Engineer: A tryptophan sits on one of the target's helices, with hydrophobic residues on one side and acidic ones on the other. What protein is this, and what is meant to bind it?

Analyst: It is a sulfurtransferase TusA family protein from Natrialbaceae, possibly just one domain, and the binder is a 70-residue helical minibinder. All structures and effects here come from computed predictions, and none is measured.

Engineer: The target sequence is: MTDARNPDVTIDSRDASCPGPLIDLIGKVKGLDAGTVVELQPTERNSTTDVPEWLEEAGYDLVDIEERNEYWSIYLEVN

The starting binder is: SVRMVLNFVESFRKELARRAGPGDDEFIRMSMNMLRVIVERRAKDAGISEETTEEIIEIIDSLEQAFLNQ

Backbone model:
Amino acid sequence: MTDARNPDVTIDSRDASCPGPLIDLIGKVKGLDAGTVVELQPTERNSTTDVPEWLEEAGYDLVDIEERNEYWSIYLEVN
Amino acid sequence: SVRMVLNFVESFRKELARRAGPGDDEFIRMSMNMLRVIVERRAKDAGISEETTEEIIEIIDSLEQAFLNQ
């Protein structure tokens, strides 16, 4: 966790396969206050397109996507 | 391929079934909406026709109703 963002919640999905991380994301965000920054850590490239597509449809904000060695960090903000 | 998209839908259904319980209508609806968004994109990327994609979406609609009626 070394980027300039300081996520309020991190969903560690590095040991899970799709679609588990996606459903975990939905379960987490429905209970969070507006303005909360969430980090999701998928290991599958498809998540880097699937999650942003859903965020746009749902009206959440994509903050950033950072590629790590063995996973991605997808940062989003709850509205 | 259509098979890959349908396999994803089934995997999604199984995982949602493990997590959803009584009174989870909002969670179910949000989850099914995510499934639709992803399926639309993956079908388009795989060159699947709009007609076939619509059939897959109808399956998702039926799954959603089944979850909501549980």

How do they meet?

Analyst: On the binder's first helix, F8, S11, F12 and E15 gather around target P19, while R19 lies against target I23 and forms a salt bridge with target D24. On the second, F27, M30 and M34 cover a patch that includes target L22, I23, I26 and the tryptophan, W54. Further along, binder V37, I38, R41 and R42 face the acidic stretch of target D50, E53 and E57.

Engineer: What happens when the binder takes F8M and N33F?

Analyst: Predicted affinity falls. In the first helix, F8 rests on target C18 and P19, but methionine finds no stable partner. In the second, N33 only grazes target W54, whereas phenylalanine reaches W54, E57 and A58. Binder S11 also loses target P19, and binder M30 loses target K30. The new ring may not make up for the lost one, though neither mutation is tested alone. The starting design remains the running best.

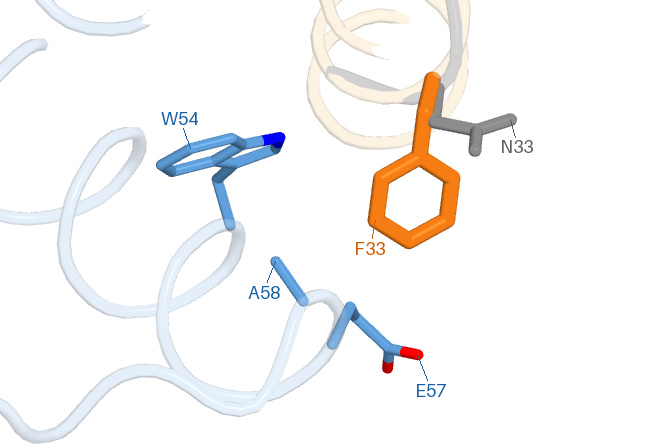
Binder N33F near target W54, E57 and A58, with the old side chain gray, the new one orange and target residues blue. In every panel, a dashed line is a polar contact in that particular model; a bond that most other predictions lack is treated as absent in the text.

Engineer: How about R41Y with D45N, both in the second helix?

Analyst: This mutant is superior by the score and becomes the running best. Tyrosine gives up the arginine's salt bridge to target E53, but still lies against that residue and adds target T49. Position 45 has no lasting contact either way. Binder F8 and I38 pick up target L22, while F8 leaves target P19 and M30 leaves target W54. A broad ring may suit this spot, or removing a negative charge may help against an acidic target.

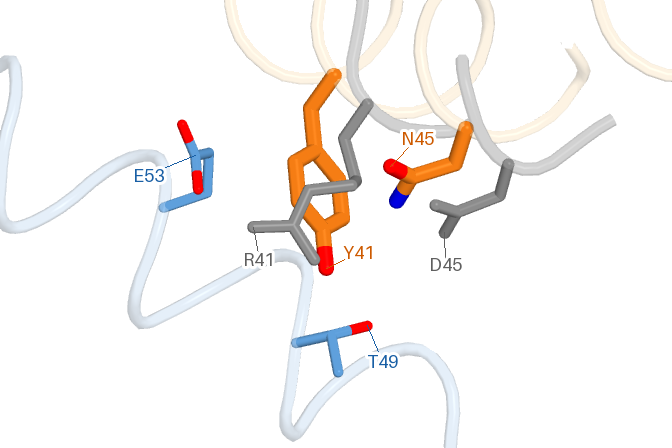
Binder R41Y and D45N, shown with target T49 and E53.

Engineer: On that design, what do R19N and M34I do?

Analyst: Predicted binding is sharply reduced, and both are discarded. The mutant cannot be placed reliably, so only the old contacts can be described. Asparagine is short and neutral, a poor substitute in R19's salt bridge with target D24. M34 fits among target L22, I26 and W54, where a stiffer, branched isoleucine may not reach as well. Either or both could be responsible.

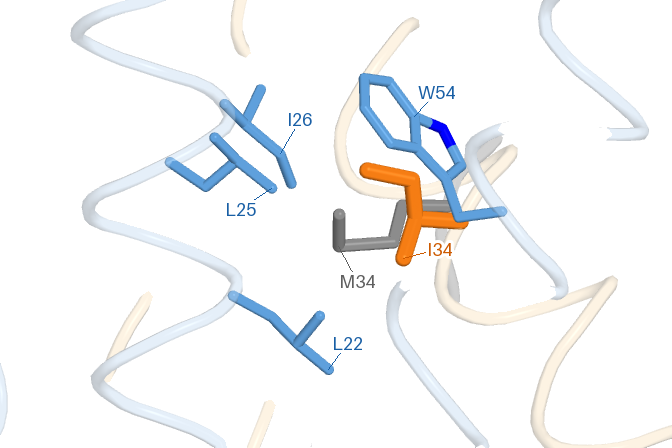
Binder M34I, shown with target L22, L25, I26 and W54.

Engineer: And I38V together with E40F?

Analyst: Predicted affinity rises, and the running best takes both. The smaller valine keeps the isoleucine's contact with target D50 but loses target L22. Position 40, also on the second helix, has no consistent partner before or after. Binder F8 also loses target L22, and Y41 loses target T49, so the contacts do not explain the gain. Dropping another negative charge is one possible reason.

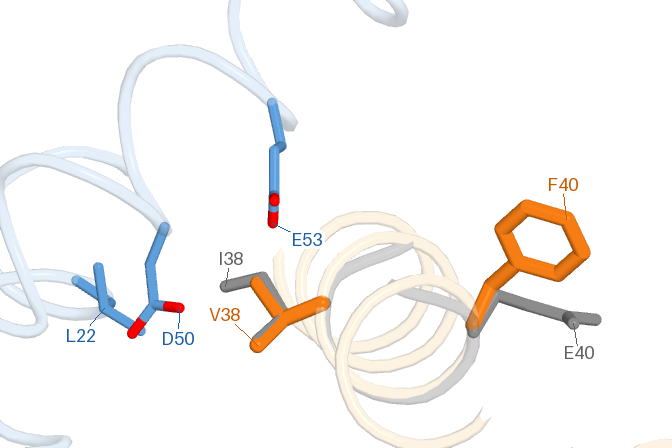
Binder I38V and E40F, shown with target L22, D50 and E53.

Engineer: What about N33D, V39S and K44R, all on the second helix?

Analyst: They are expected to help, and all three are carried into the running best. D33 just brushes target W54, where N33 by now has no stable contact. Positions 39 and 44 stay out of the interface, and binder F8 regains target L22. A small adjustment in how the helices sit could account for it, but no single mutation can be credited. Since this mutant adds an acid, the gains are unlikely to be about net charge alone.

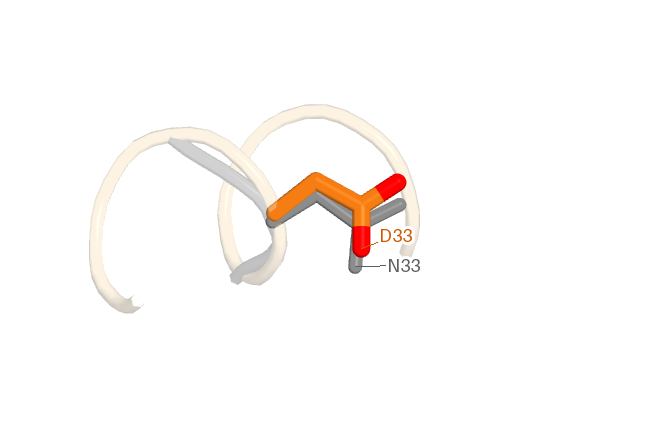
Binder N33D, with no target residue near enough to draw.

Engineer: Do E58R and S62G in the third helix make a difference?

Analyst: Predicted binding is essentially unchanged. Neither position holds on to the target, before or after. Reversing a charge and introducing a glycine, which generally weakens helices, both seem tolerated this far from the interface. The running best stays as it is.

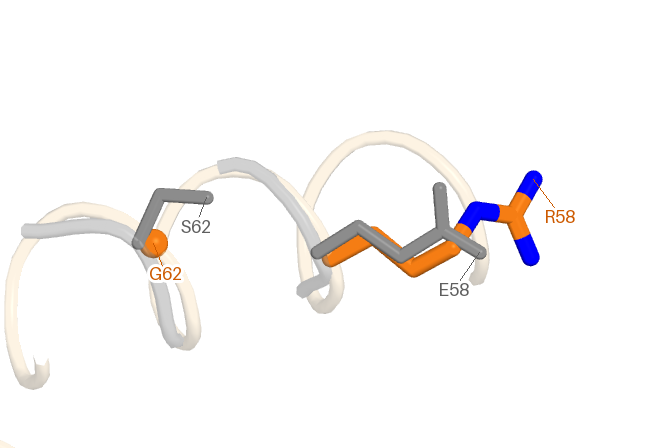
Binder E58R and S62G, with no target residue in range.

Engineer: Suppose E58R comes with I59E and L63I.

Analyst: The mutant is about level by the score and is not kept. All three sit on the third helix and have no regular target partner in either form. Replacing a hydrophobic isoleucine with glutamate could matter for the binder's own stability, which this comparison does not settle.

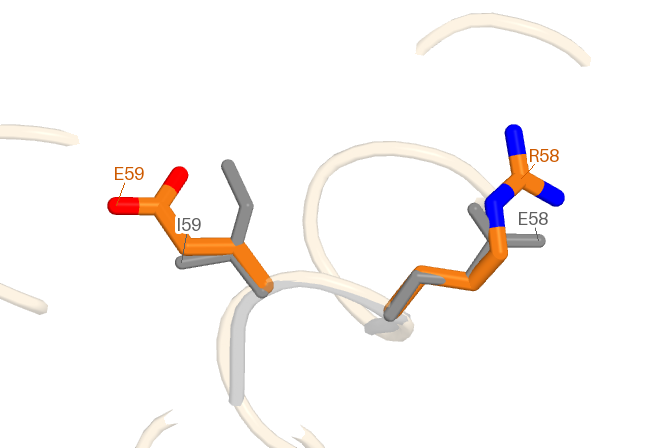
Binder E58R and I59E, with no target residue close by.

Engineer: What does G21R do alongside L63I?

Analyst: Predicted affinity hardly moves. Position 21 is in the loop between the binder's first two helices. Arginine offers far more reach than glycine, yet finds no lasting partner, and position 63 remains away from the target. Neither is retained.

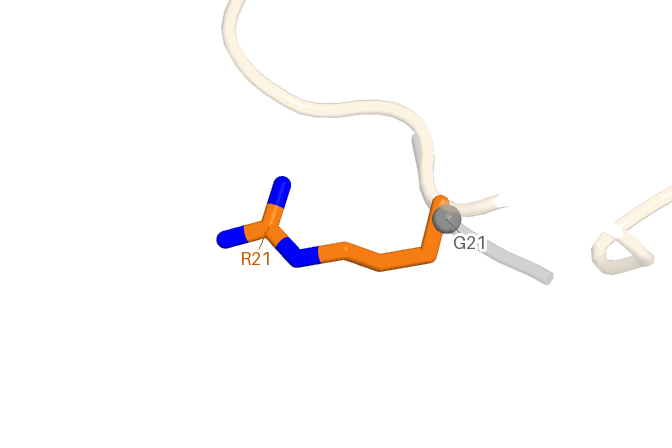
Binder G21R, with no target residue near enough to appear.

Engineer: And G21R, S62G and L63I together?

Analyst: They are expected to neither help nor hurt appreciably. None of the mutated residues engages the target. A salt bridge does appear between the binder's own D24 and target K30, but it brings no evident advantage, and the running best stands.

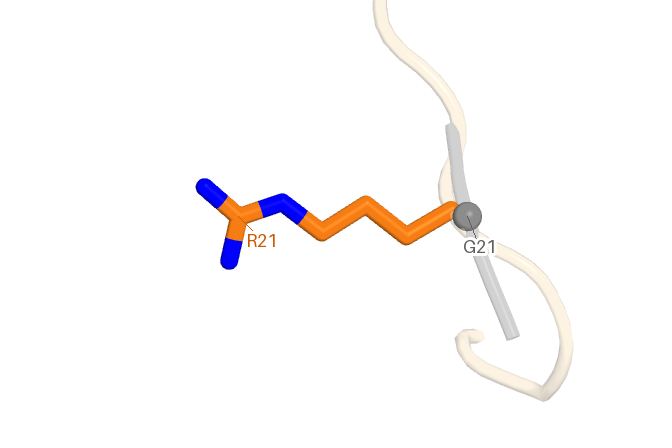
Binder G21R, with no target residue in drawing range.

Engineer: How does the combination of G21R, I59E and L63I fare?

Analyst: Predicted binding again stays about the same, so it is set aside. The loop and third-helix positions remain out of contact. Binder D24 pairs with target K30 once more, and binder E15 gains target P19. Additional contacts evidently need not make a better design.

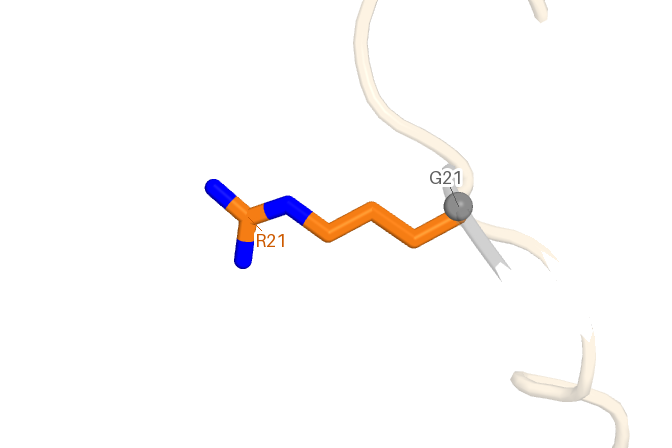
Binder G21R, without any nearby target residue to show.

Engineer: What about only G21R and I59E?

Analyst: By the score, it roughly ties the running best, which is kept. Neither position gains a partner, and the bridge from binder D24 to target K30 recurs. An exposed ion pair has to compete with water, which may be why this one adds so little.

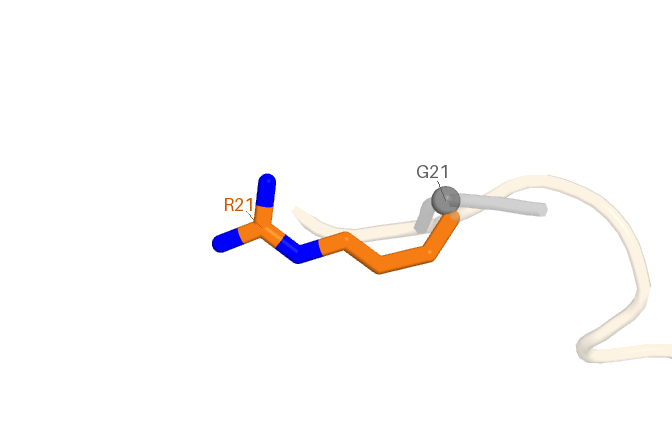
Binder G21R, with no target residue close enough to include.

Engineer: And E58R paired with I59E?

Analyst: Predicted affinity holds about steady, and the pair is not adopted. These neighbors make no persistent target contact with old or new side chains. As with the other third-helix mutants, the chemistry changes where the target seems not to sense it.

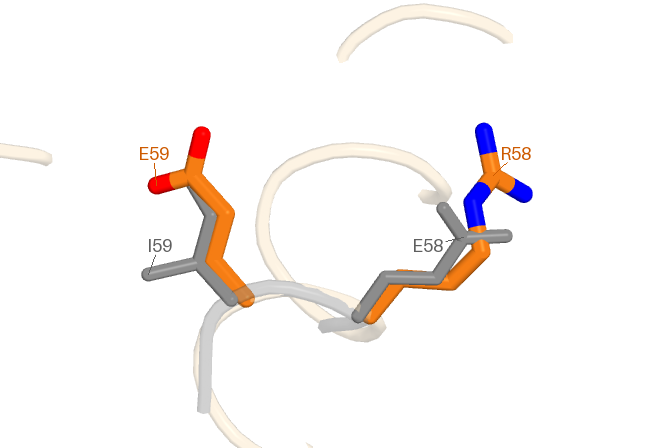
Binder E58R and I59E, with no target residue within range.

Engineer: What comes of R19N with F27L?

Analyst: This mutant is inferior by the score and is dropped. N19 still touches target I23 but loses the salt bridge to target D24. F27 spans target I23, I26, G27 and K30, while leucine keeps only K30. Glycine has no side chain, so target G27 probably leaves room for a flat ring that leucine cannot fill. Binder E15, L16 and M30 gain target G20, I23 and W54 respectively, without making up the difference. Because this mutant still has a defined position on the target, R19N need not abolish one by itself.

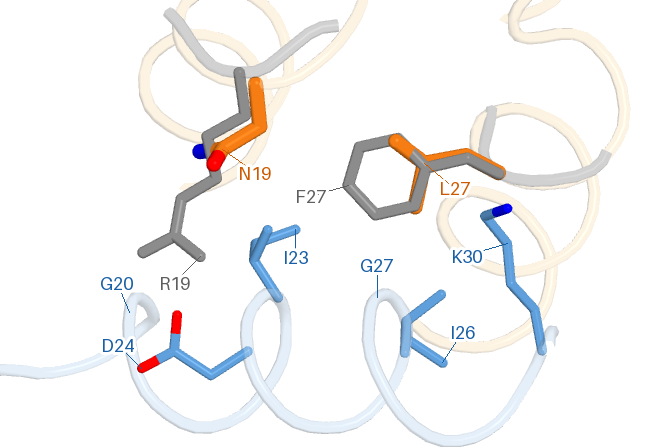
Binder F27L and R19N, shown with target G20, I23, D24, I26, G27 and K30.

Engineer: What if the second helix takes M34L and V38R?

Analyst: Predicted affinity falls steeply, so neither is kept. Leucine retains target L22 and I26 but loses the methionine's contact with W54. Where valine simply rests against target D50, arginine hydrogen-bonds to that residue's backbone and forms a salt bridge with target E53. That looks attractive, but binder F8 loses target C18 and L22, and E15 loses target I23. The long arginine may push the binder out of its seat, though the leucine could share the blame.

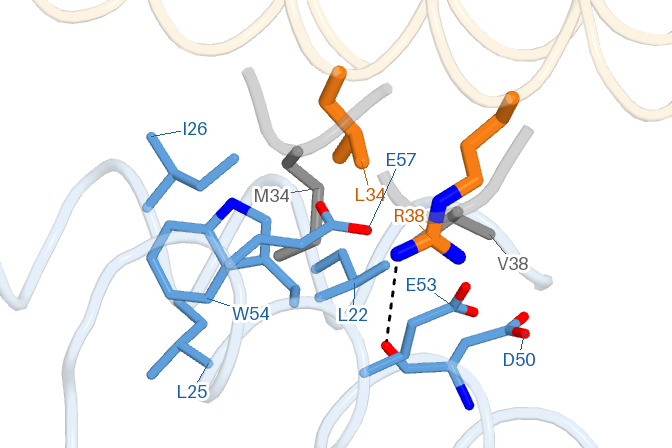
Binder M34L and V38R, shown with target L22, I26, D50, E53, W54 and E57.

Engineer: How do F27M and V38K compare with the running best?

Analyst: They are expected to hurt badly and are rejected. No trustworthy arrangement of the complex emerges. The mutant replaces the ring lying over target I23, I26, G27 and K30 with a flexible chain, and puts a long cation in valine's place beside target D50. Position 38 may lack room for that despite the favorable charge, although both mutants that suggest so carry another mutation.

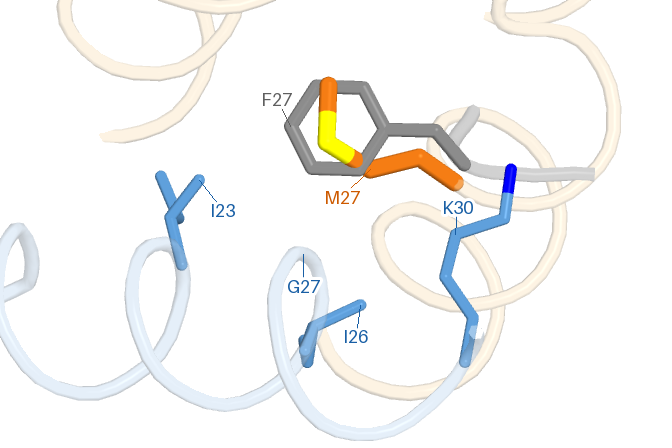
Binder F27M, shown with target I23, I26, G27 and K30.

Engineer: What about L16K and R19M in the first helix?

Analyst: The mutant is far inferior by the score and is not carried forward. Its placement is too uncertain to read new contacts. L16 only skims target I23, so lysine there puts a charge beside a hydrophobic surface. Methionine could mimic the nonpolar stem of R19 against I23, but cannot form a salt bridge with target D24. A positive charge at 16 does not appear to substitute for the one at 19.

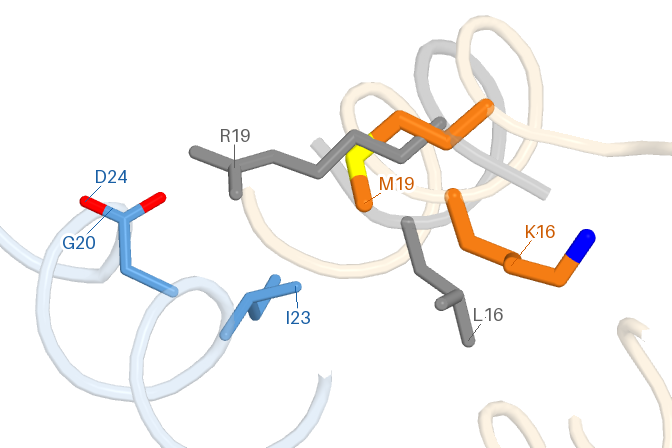
Binder R19M and L16K overlaid on the earlier design's pose, with target G20, I23 and D24.

Engineer: And R19H, S31D and D33K?

Analyst: Predicted binding is greatly reduced, and the running best stands. Again there is no dependable model of the complex. Histidine is shorter than arginine and mostly neutral, so it probably cannot keep the bridge to target D24. On the second helix, S31 lightly touches target I26, an unwelcoming neighbor for aspartate, and D33K reverses a charge at the edge of target W54. Their separate effects are unknown.

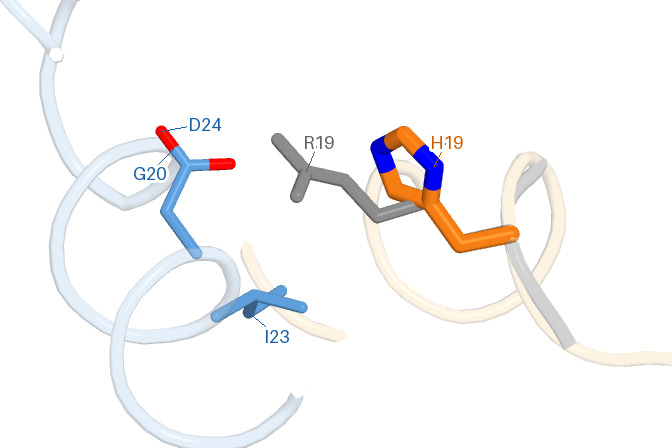
Binder R19H overlaid on the earlier design's pose, with target G20, I23 and D24.

Engineer: Which design comes out best overall?

Analyst: The one carrying N33D, I38V, V39S, E40F, R41Y, K44R and D45N. It is far superior to the start by the score, and its interface is predicted with confidence. Its sequence is: SVRMVLNFVESFRKELARRAGPGDDEFIRMSMDMLRVVSFYRARNAGISEETTEEIIEIIDSLEQAFLNQ

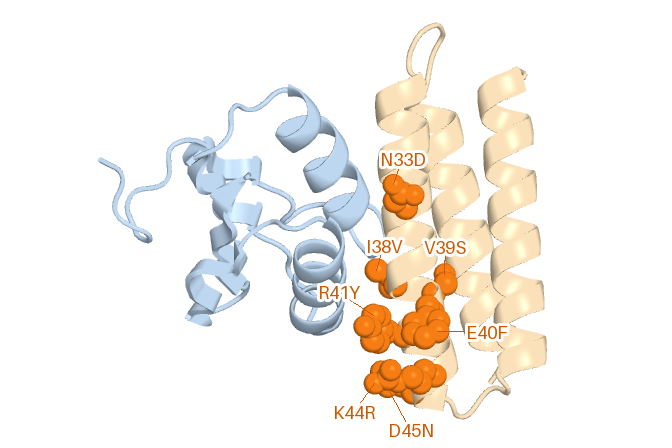
The whole final complex, with the target pale blue, the binder pale orange and side chains that differ from the start as orange spheres.

Engineer: So what does this target want from a binder?

Analyst: The predictions favor broad hydrophobic cover with salt bridges at its ends. That means aromatic rings at binder 8 and 12 over target C18, P19, L22 and I23, and another at 27 across target I23, I26, G27 and K30. Flexible methionines suit binder 30 and 34, with M34 reaching target L22, I26 and W54. Binder R19 pairs with target D24, and every mutant replacing it fares worse, though always with other mutations present. At the other end, binder R42 pairs with target D50. Along that acidic stretch, the best design uses compact valines at 37 and 38, and a tyrosine at 41 against target E53.

The predictions argue against giving up the rings at 8 and 27, putting branched side chains at 34, or placing long cations at 38 to chase the target's acids, all inferred from combined mutations. The mutations tried at loop position 21 and in the third helix make little predicted difference.